Biochemist: A histidine sits among the hydrophobic side chains of this site, on a helix-turn-helix transcriptional regulator from Bacteroidota. Our binder is a nanobody, numbered sequentially along its chain.

The target: MNTSKLPKKIMLRQHEITADFMKIIDQHLDDVLANRVTEMFEIKDIADTIHIHPTHLSNTIKLVTGCSPCSFYEEKIMNIARQQLKETNKPVAAIAGQLTFDPSNFVKFFKRFEGTSPKQYREKEQATQSETEKSEMITI

The starting nanobody: EVQLVESGGGQVETGGSLRLSCQASGSTGSISFMAWFRQRPGKEREFVATIFFTYDFKTYGSSVKGRFTISRDNAKSTVYLQMNSLKPEDTAVYYCYALSSGDFSWGQGTQVTVSS

How do they meet?

Structural biologist: Every structure and outcome here reflects a computed prediction, with no laboratory measurement behind it. The nanobody's CDR3 loop covers that histidine, His15. CDR1 lies against target Met22, CDR2 reaches target Phe72, and framework phenylalanines rest on the target's Val64 to Gly66.

Biochemist: In the first trial, does mutating Ser32 to Asn and Thr54 to Asp weaken the interaction?

Structural biologist: No, it is predicted to tighten. In CDR1, Ser32 only grazes target Met22, whereas Asn32 hydrogen-bonds to target Asp26. In CDR2, position 54 trades packing on target Asn79 for a salt bridge with Lys76. Either could help, and both enter the parent, our best design so far.

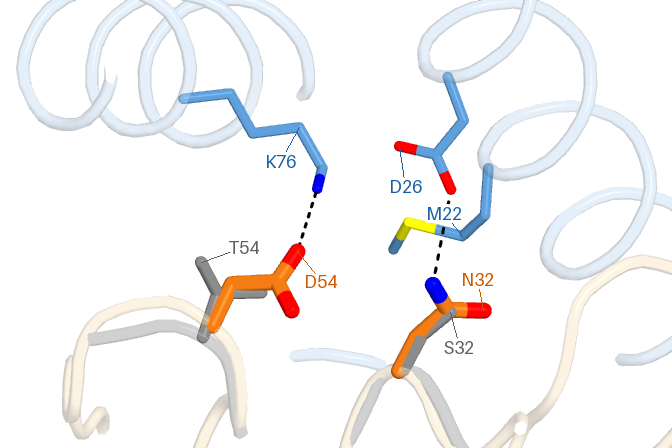
Ser32 to Asn and Thr54 to Asp, overlaid on the new pose, with old side chains gray, new ones orange, and target Met22, Asp26 and Lys76 blue. These views use one predicted model apiece and draw its polar contacts as dashes; only those that persist from model to model count as bonds in the text.

Biochemist: If the parent acquires Tyr97 to Asp, which way does binding move?

Structural biologist: Probably nowhere, so the parent stays. Tyr97, in CDR3, hydrogen-bonds to target His15 and packs against it and Val64. Aspartate hardly reaches His15, but the pose shifts and binder Phe104 picks up Val64, perhaps compensating.

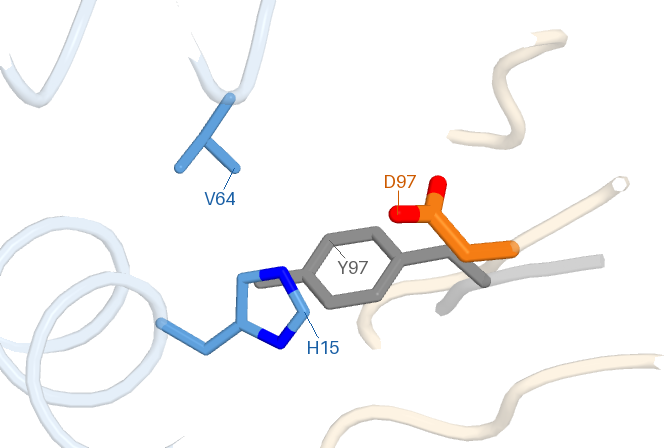
Tyr97 to Asp, with target His15 and Val64.

Biochemist: Does Phe104 to His improve affinity?

Structural biologist: No, predicted affinity drops. This CDR3 ring lies against target Leu12, His15 and Glu16. With the more polar histidine, the nanobody cannot be placed reliably.

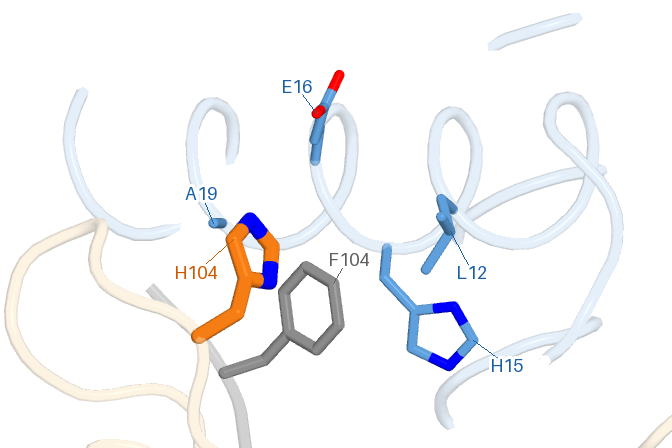
Phe104 to His, with target Leu12, His15, Glu16 and Ala19.

Biochemist: Does Tyr97 to Gly weaken the interaction?

Structural biologist: Yes, sharply, in the prediction. Glycine has no side chain to offer target His15 or Val64, and no dependable pose emerges.

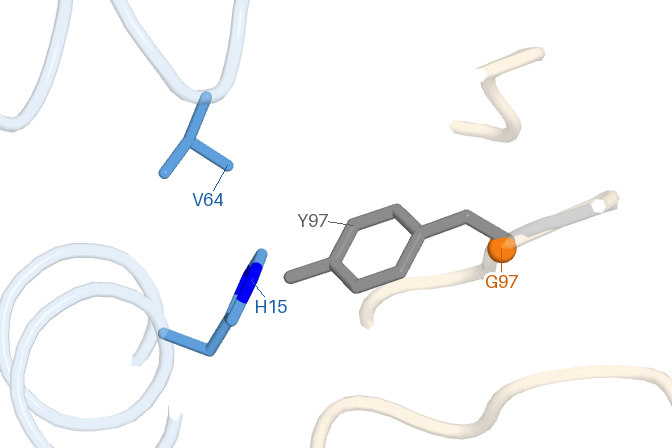
Tyr97 to Gly, overlaid on the parent's pose, with target His15 and Val64.

Biochemist: Where would Asp103 to Glu take binding?

Structural biologist: It likely stays flat, and we keep Asp103. This CDR3 residue just brushes target Ala19, and glutamate finds no lasting partner, so little seems at stake.

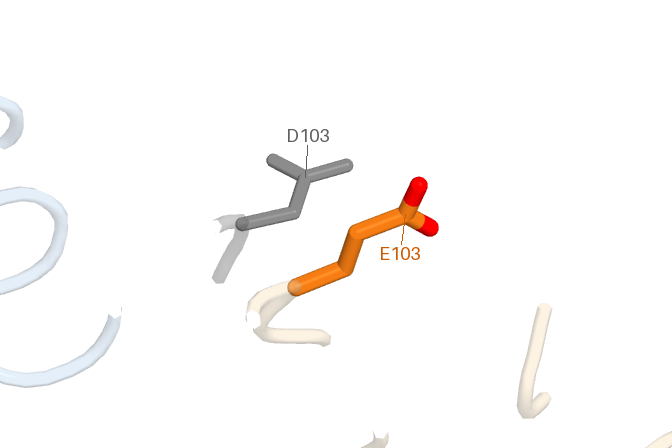
Asp103 to Glu, with no target residue near enough to draw.

Biochemist: Is affinity better with Tyr97 to Arg plus Gly102 to Leu?

Structural biologist: No, it is predicted to plunge, and the pose becomes uncertain. Arginine replaces the ring on target His15 with a flexible cation, while leucine adds bulk where CDR3 skims target Ala19. We cannot apportion the blame.

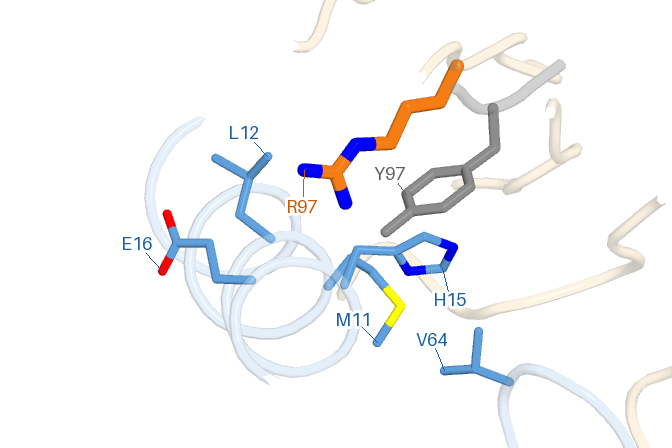
Tyr97 to Arg, with target Leu12, His15 and Val64.

Biochemist: Does Tyr97 to Ser loosen the complex?

Structural biologist: Yes, the computed interaction weakens, with no clear placement. Serine retains a hydroxyl, but presumably cannot reach target His15 as tyrosine does.

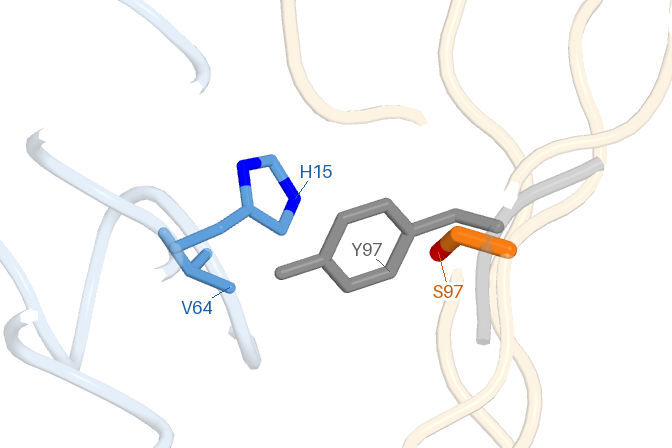
Tyr97 to Ser, with target His15 and Val64.

Biochemist: Suppose the parent takes Leu99 to Trp. Which way then?

Structural biologist: Steeply downward, most likely. Leu99, in CDR3, nestles against target Thr18, Ala19 and Met22. Tryptophan yields no trustworthy pose, perhaps because it is too bulky for that helix face.

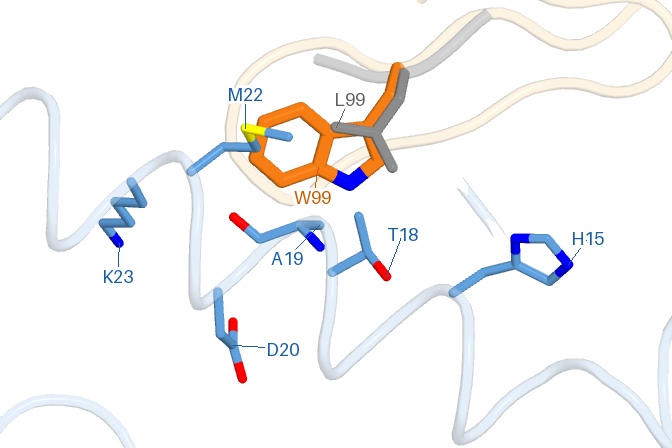
Leu99 to Trp, overlaid on the parent's pose, with target Thr18, Ala19 and Met22.

Biochemist: Does Phe104 to Asn raise affinity?

Structural biologist: No, expected affinity falls and the docking is unresolved. A small amide is plausibly a poor substitute for the ring covering target Leu12 and His15.

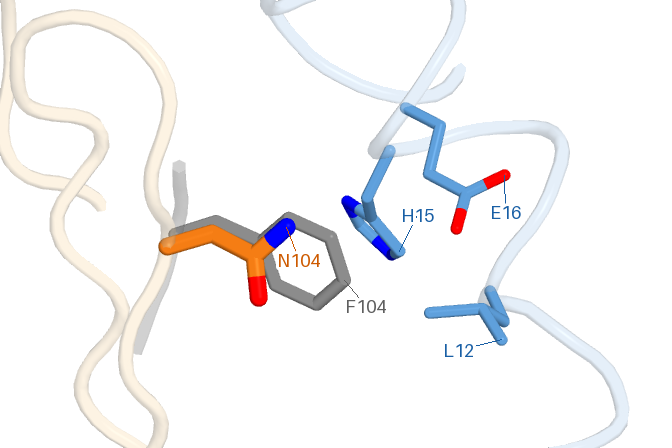
Phe104 to Asn, overlaid on the parent's pose, with target Leu12, His15 and Glu16.

Biochemist: Does Tyr97 to Phe weaken the interaction?

Structural biologist: Yes, the predicted loss is large, leaving no reliable pose. Only the hydroxyl goes, which points to the hydrogen bond with target His15. Yet aspartate is tolerated without a clear bond, so that explanation is incomplete.

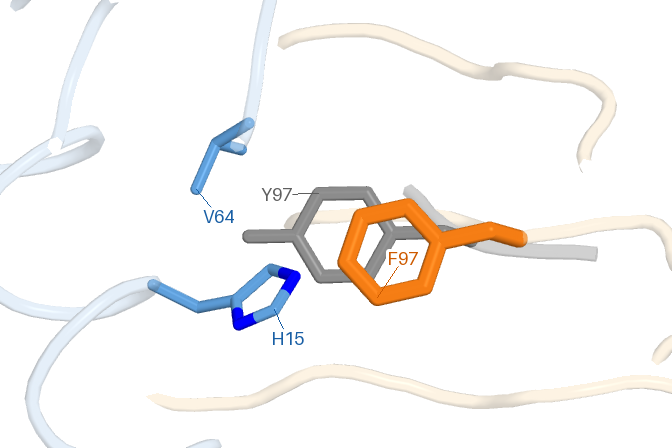
Tyr97 to Phe, with target His15 and Val64.

Biochemist: With Asn32 to Arg, where does binding go?

Structural biologist: Far down, most likely. Asparagine's bond to target Asp26 might seem to invite a salt bridge, but no convincing complex forms. Repulsion from nearby target Lys23 is one possibility.

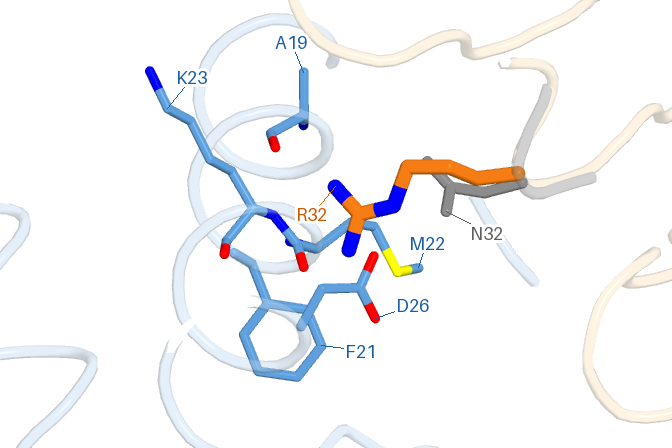
Asn32 to Arg, overlaid on the parent's pose, with target Met22, Lys23 and Asp26.

Biochemist: Does Asn32 to Phe improve affinity?

Structural biologist: Yes, predicted affinity improves, and this becomes the parent. The bond to target Asp26 gives way to packing on Ala19 and Met22. As the pose shifts, binder Phe33 gains target Val64, binder Phe52 gains Met22, and the binder's Ser101 backbone hydrogen-bonds to Lys23. Covering nonpolar surface apparently outweighs the lost bond.

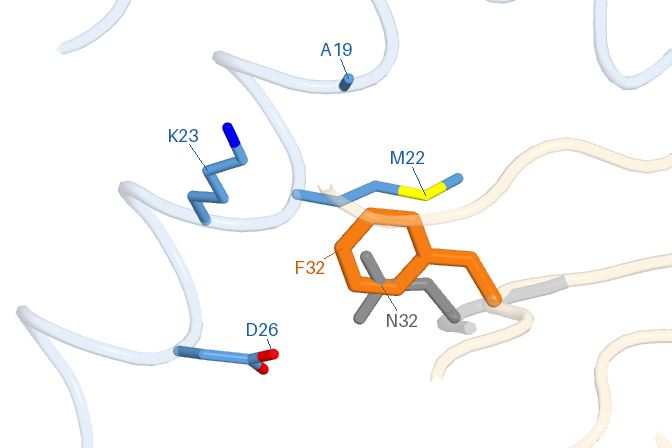
Asn32 to Phe, with target Ala19, Met22, Lys23 and Asp26.

Biochemist: On this parent, does Phe104 to His weaken the interaction?

Structural biologist: Yes, it is modelled as weaker. Histidine keeps target His15 but exchanges Leu12 for Met11, perhaps making a poorer hydrophobic fit.

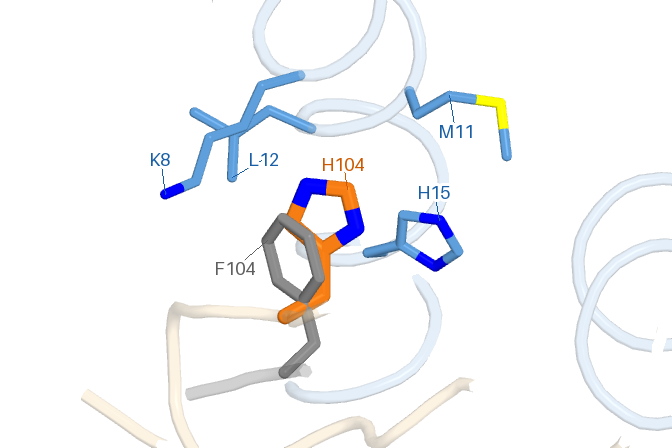
Phe104 to His, with target Met11, Leu12 and His15.

Biochemist: Imagine Thr50 to Tyr together with Tyr55 to Arg. Up or down?

Structural biologist: Strongly down, by prediction, with no settled pose. In the parent's CDR2, Thr50 hydrogen-bonds to the target's Thr65 backbone, and Tyr55 packs on Glu75, Lys76 and Asn79. Crowding at 50 or charge at 55 could be responsible.

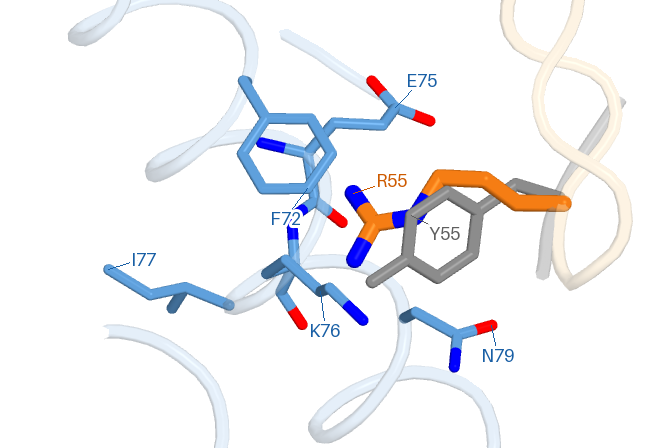
Tyr55 to Arg, overlaid on the parent's pose, with target Glu75, Lys76 and Asn79.

Biochemist: Does affinity benefit from Phe33 to Met?

Structural biologist: No, computed affinity declines. This CDR1 ring spans target Thr18, Met22, Val64 and Thr65. The slimmer methionine holds only Met22 and Thr65, and binder Ser101 loses its bond to Lys23, suggesting the ring's breadth matters.

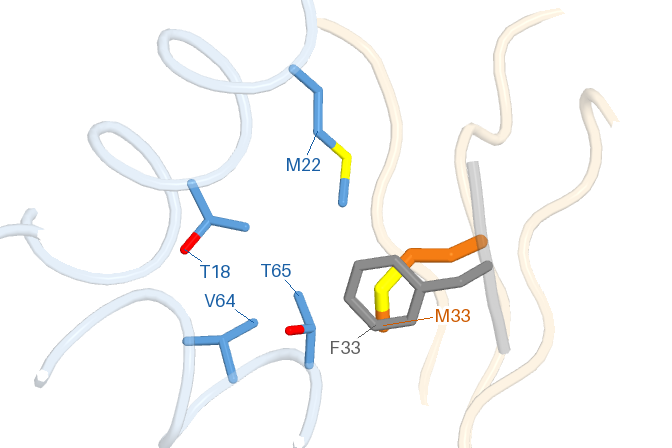
Phe33 to Met, with target Thr18, Met22, Val64 and Thr65.

Biochemist: Does Tyr55 to Ile weaken the interaction?

Structural biologist: No, it is expected to tighten, giving a new parent. Isoleucine keeps target Glu75, Lys76 and Asn79 and adds Phe72, a natural partner for a compact hydrophobic side chain.

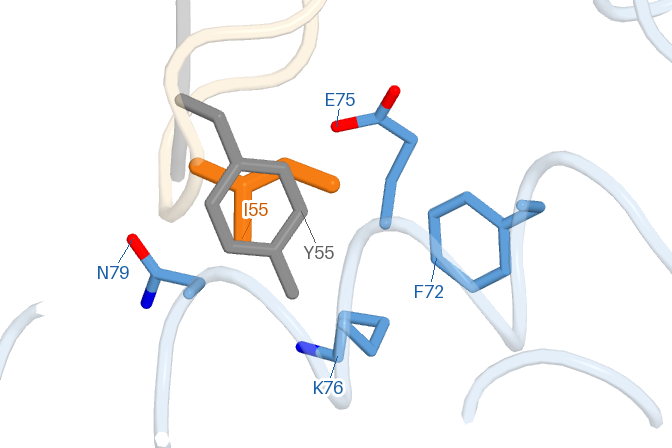
Tyr55 to Ile, with target Phe72, Glu75, Lys76 and Asn79.

Biochemist: If this parent acquires Phe104 to His, how does binding move?

Structural biologist: Probably not at all, and Phe104 stays. Histidine retains target His15 and loses Leu12. The contacts don't explain why the swap is now tolerated.

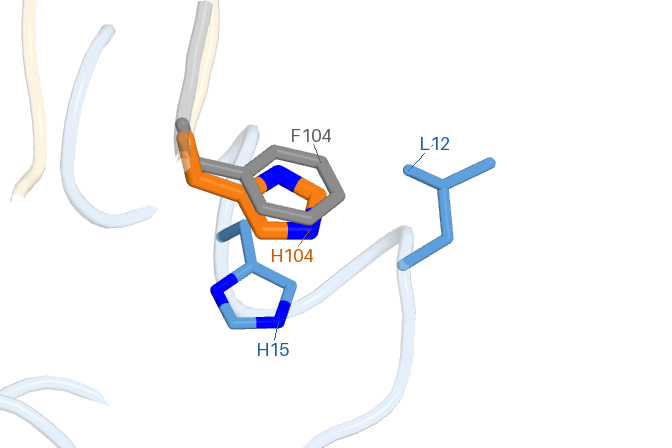
Phe104 to His, with target Leu12 and His15.

Biochemist: Do Thr50 to Gly and Tyr97 to Ser together improve affinity?

Structural biologist: No, predicted affinity drops. Their hydrogen bonds to target Thr65 and His15 disappear, and neither replacement holds a contact. Binder Phe47 gains target Val64, but binder Phe33 slips off Thr18, Met22 and Val64. Serine alone hurts an earlier parent, while glycine's share is unknown.

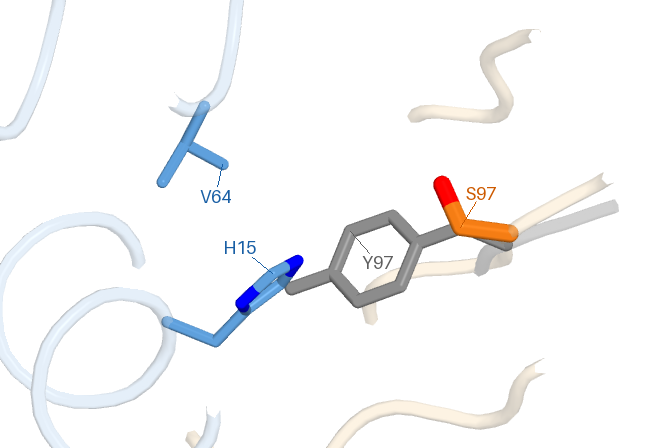
Tyr97 to Ser, with target His15 and Val64.

Biochemist: Which design is best overall?

Structural biologist: The one carrying Ser32 to Phe, Thr54 to Asp and Tyr55 to Ile. It is predicted to bind far better than the start, with a confidently modelled interface.

Its sequence: EVQLVESGGGQVETGGSLRLSCQASGSTGSIFFMAWFRQRPGKEREFVATIFFDIDFKTYGSSVKGRFTISRDNAKSTVYLQMNSLKPEDTAVYYCYALSSGDFSWGQGTQVTVSS

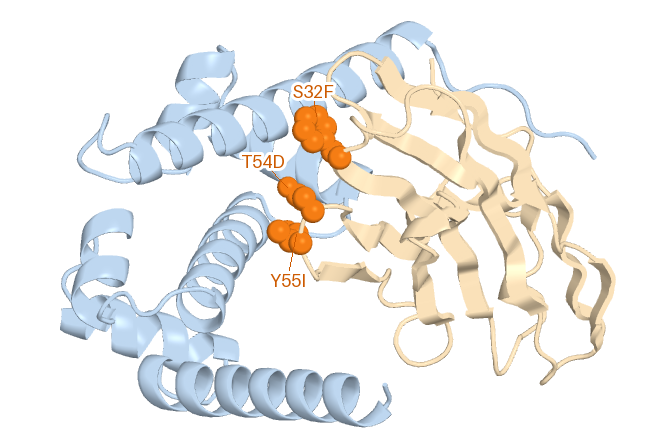
The final complex, with the target pale blue, the binder pale orange and the mutated side chains as orange spheres.

Biochemist: So what does this target want from a binder?

Structural biologist: The predictions favor hydrophobic coverage with well-placed hydrogen bonds. That means phenylalanines at binder positions 32 and 33 around target Met22, leucine at 99 against Thr18 and Ala19, and isoleucine at 55 beside Phe72. At target His15, they favor Tyr97, with only aspartate matching it among the replacements tried, and Phe104, which also covers Leu12.

Binder Thr50 and Thr59 bond to the target's Thr65 backbone, and Asp54 pairs with target Lys76, though none is tested alone and Asp54 also sits near the like-charged target Asp26.

The predictions argue against arginine at 32, methionine at 33, tryptophan at 99, and glycine, serine or phenylalanine at 97. At 104, asparagine hurts and histidine at best breaks even.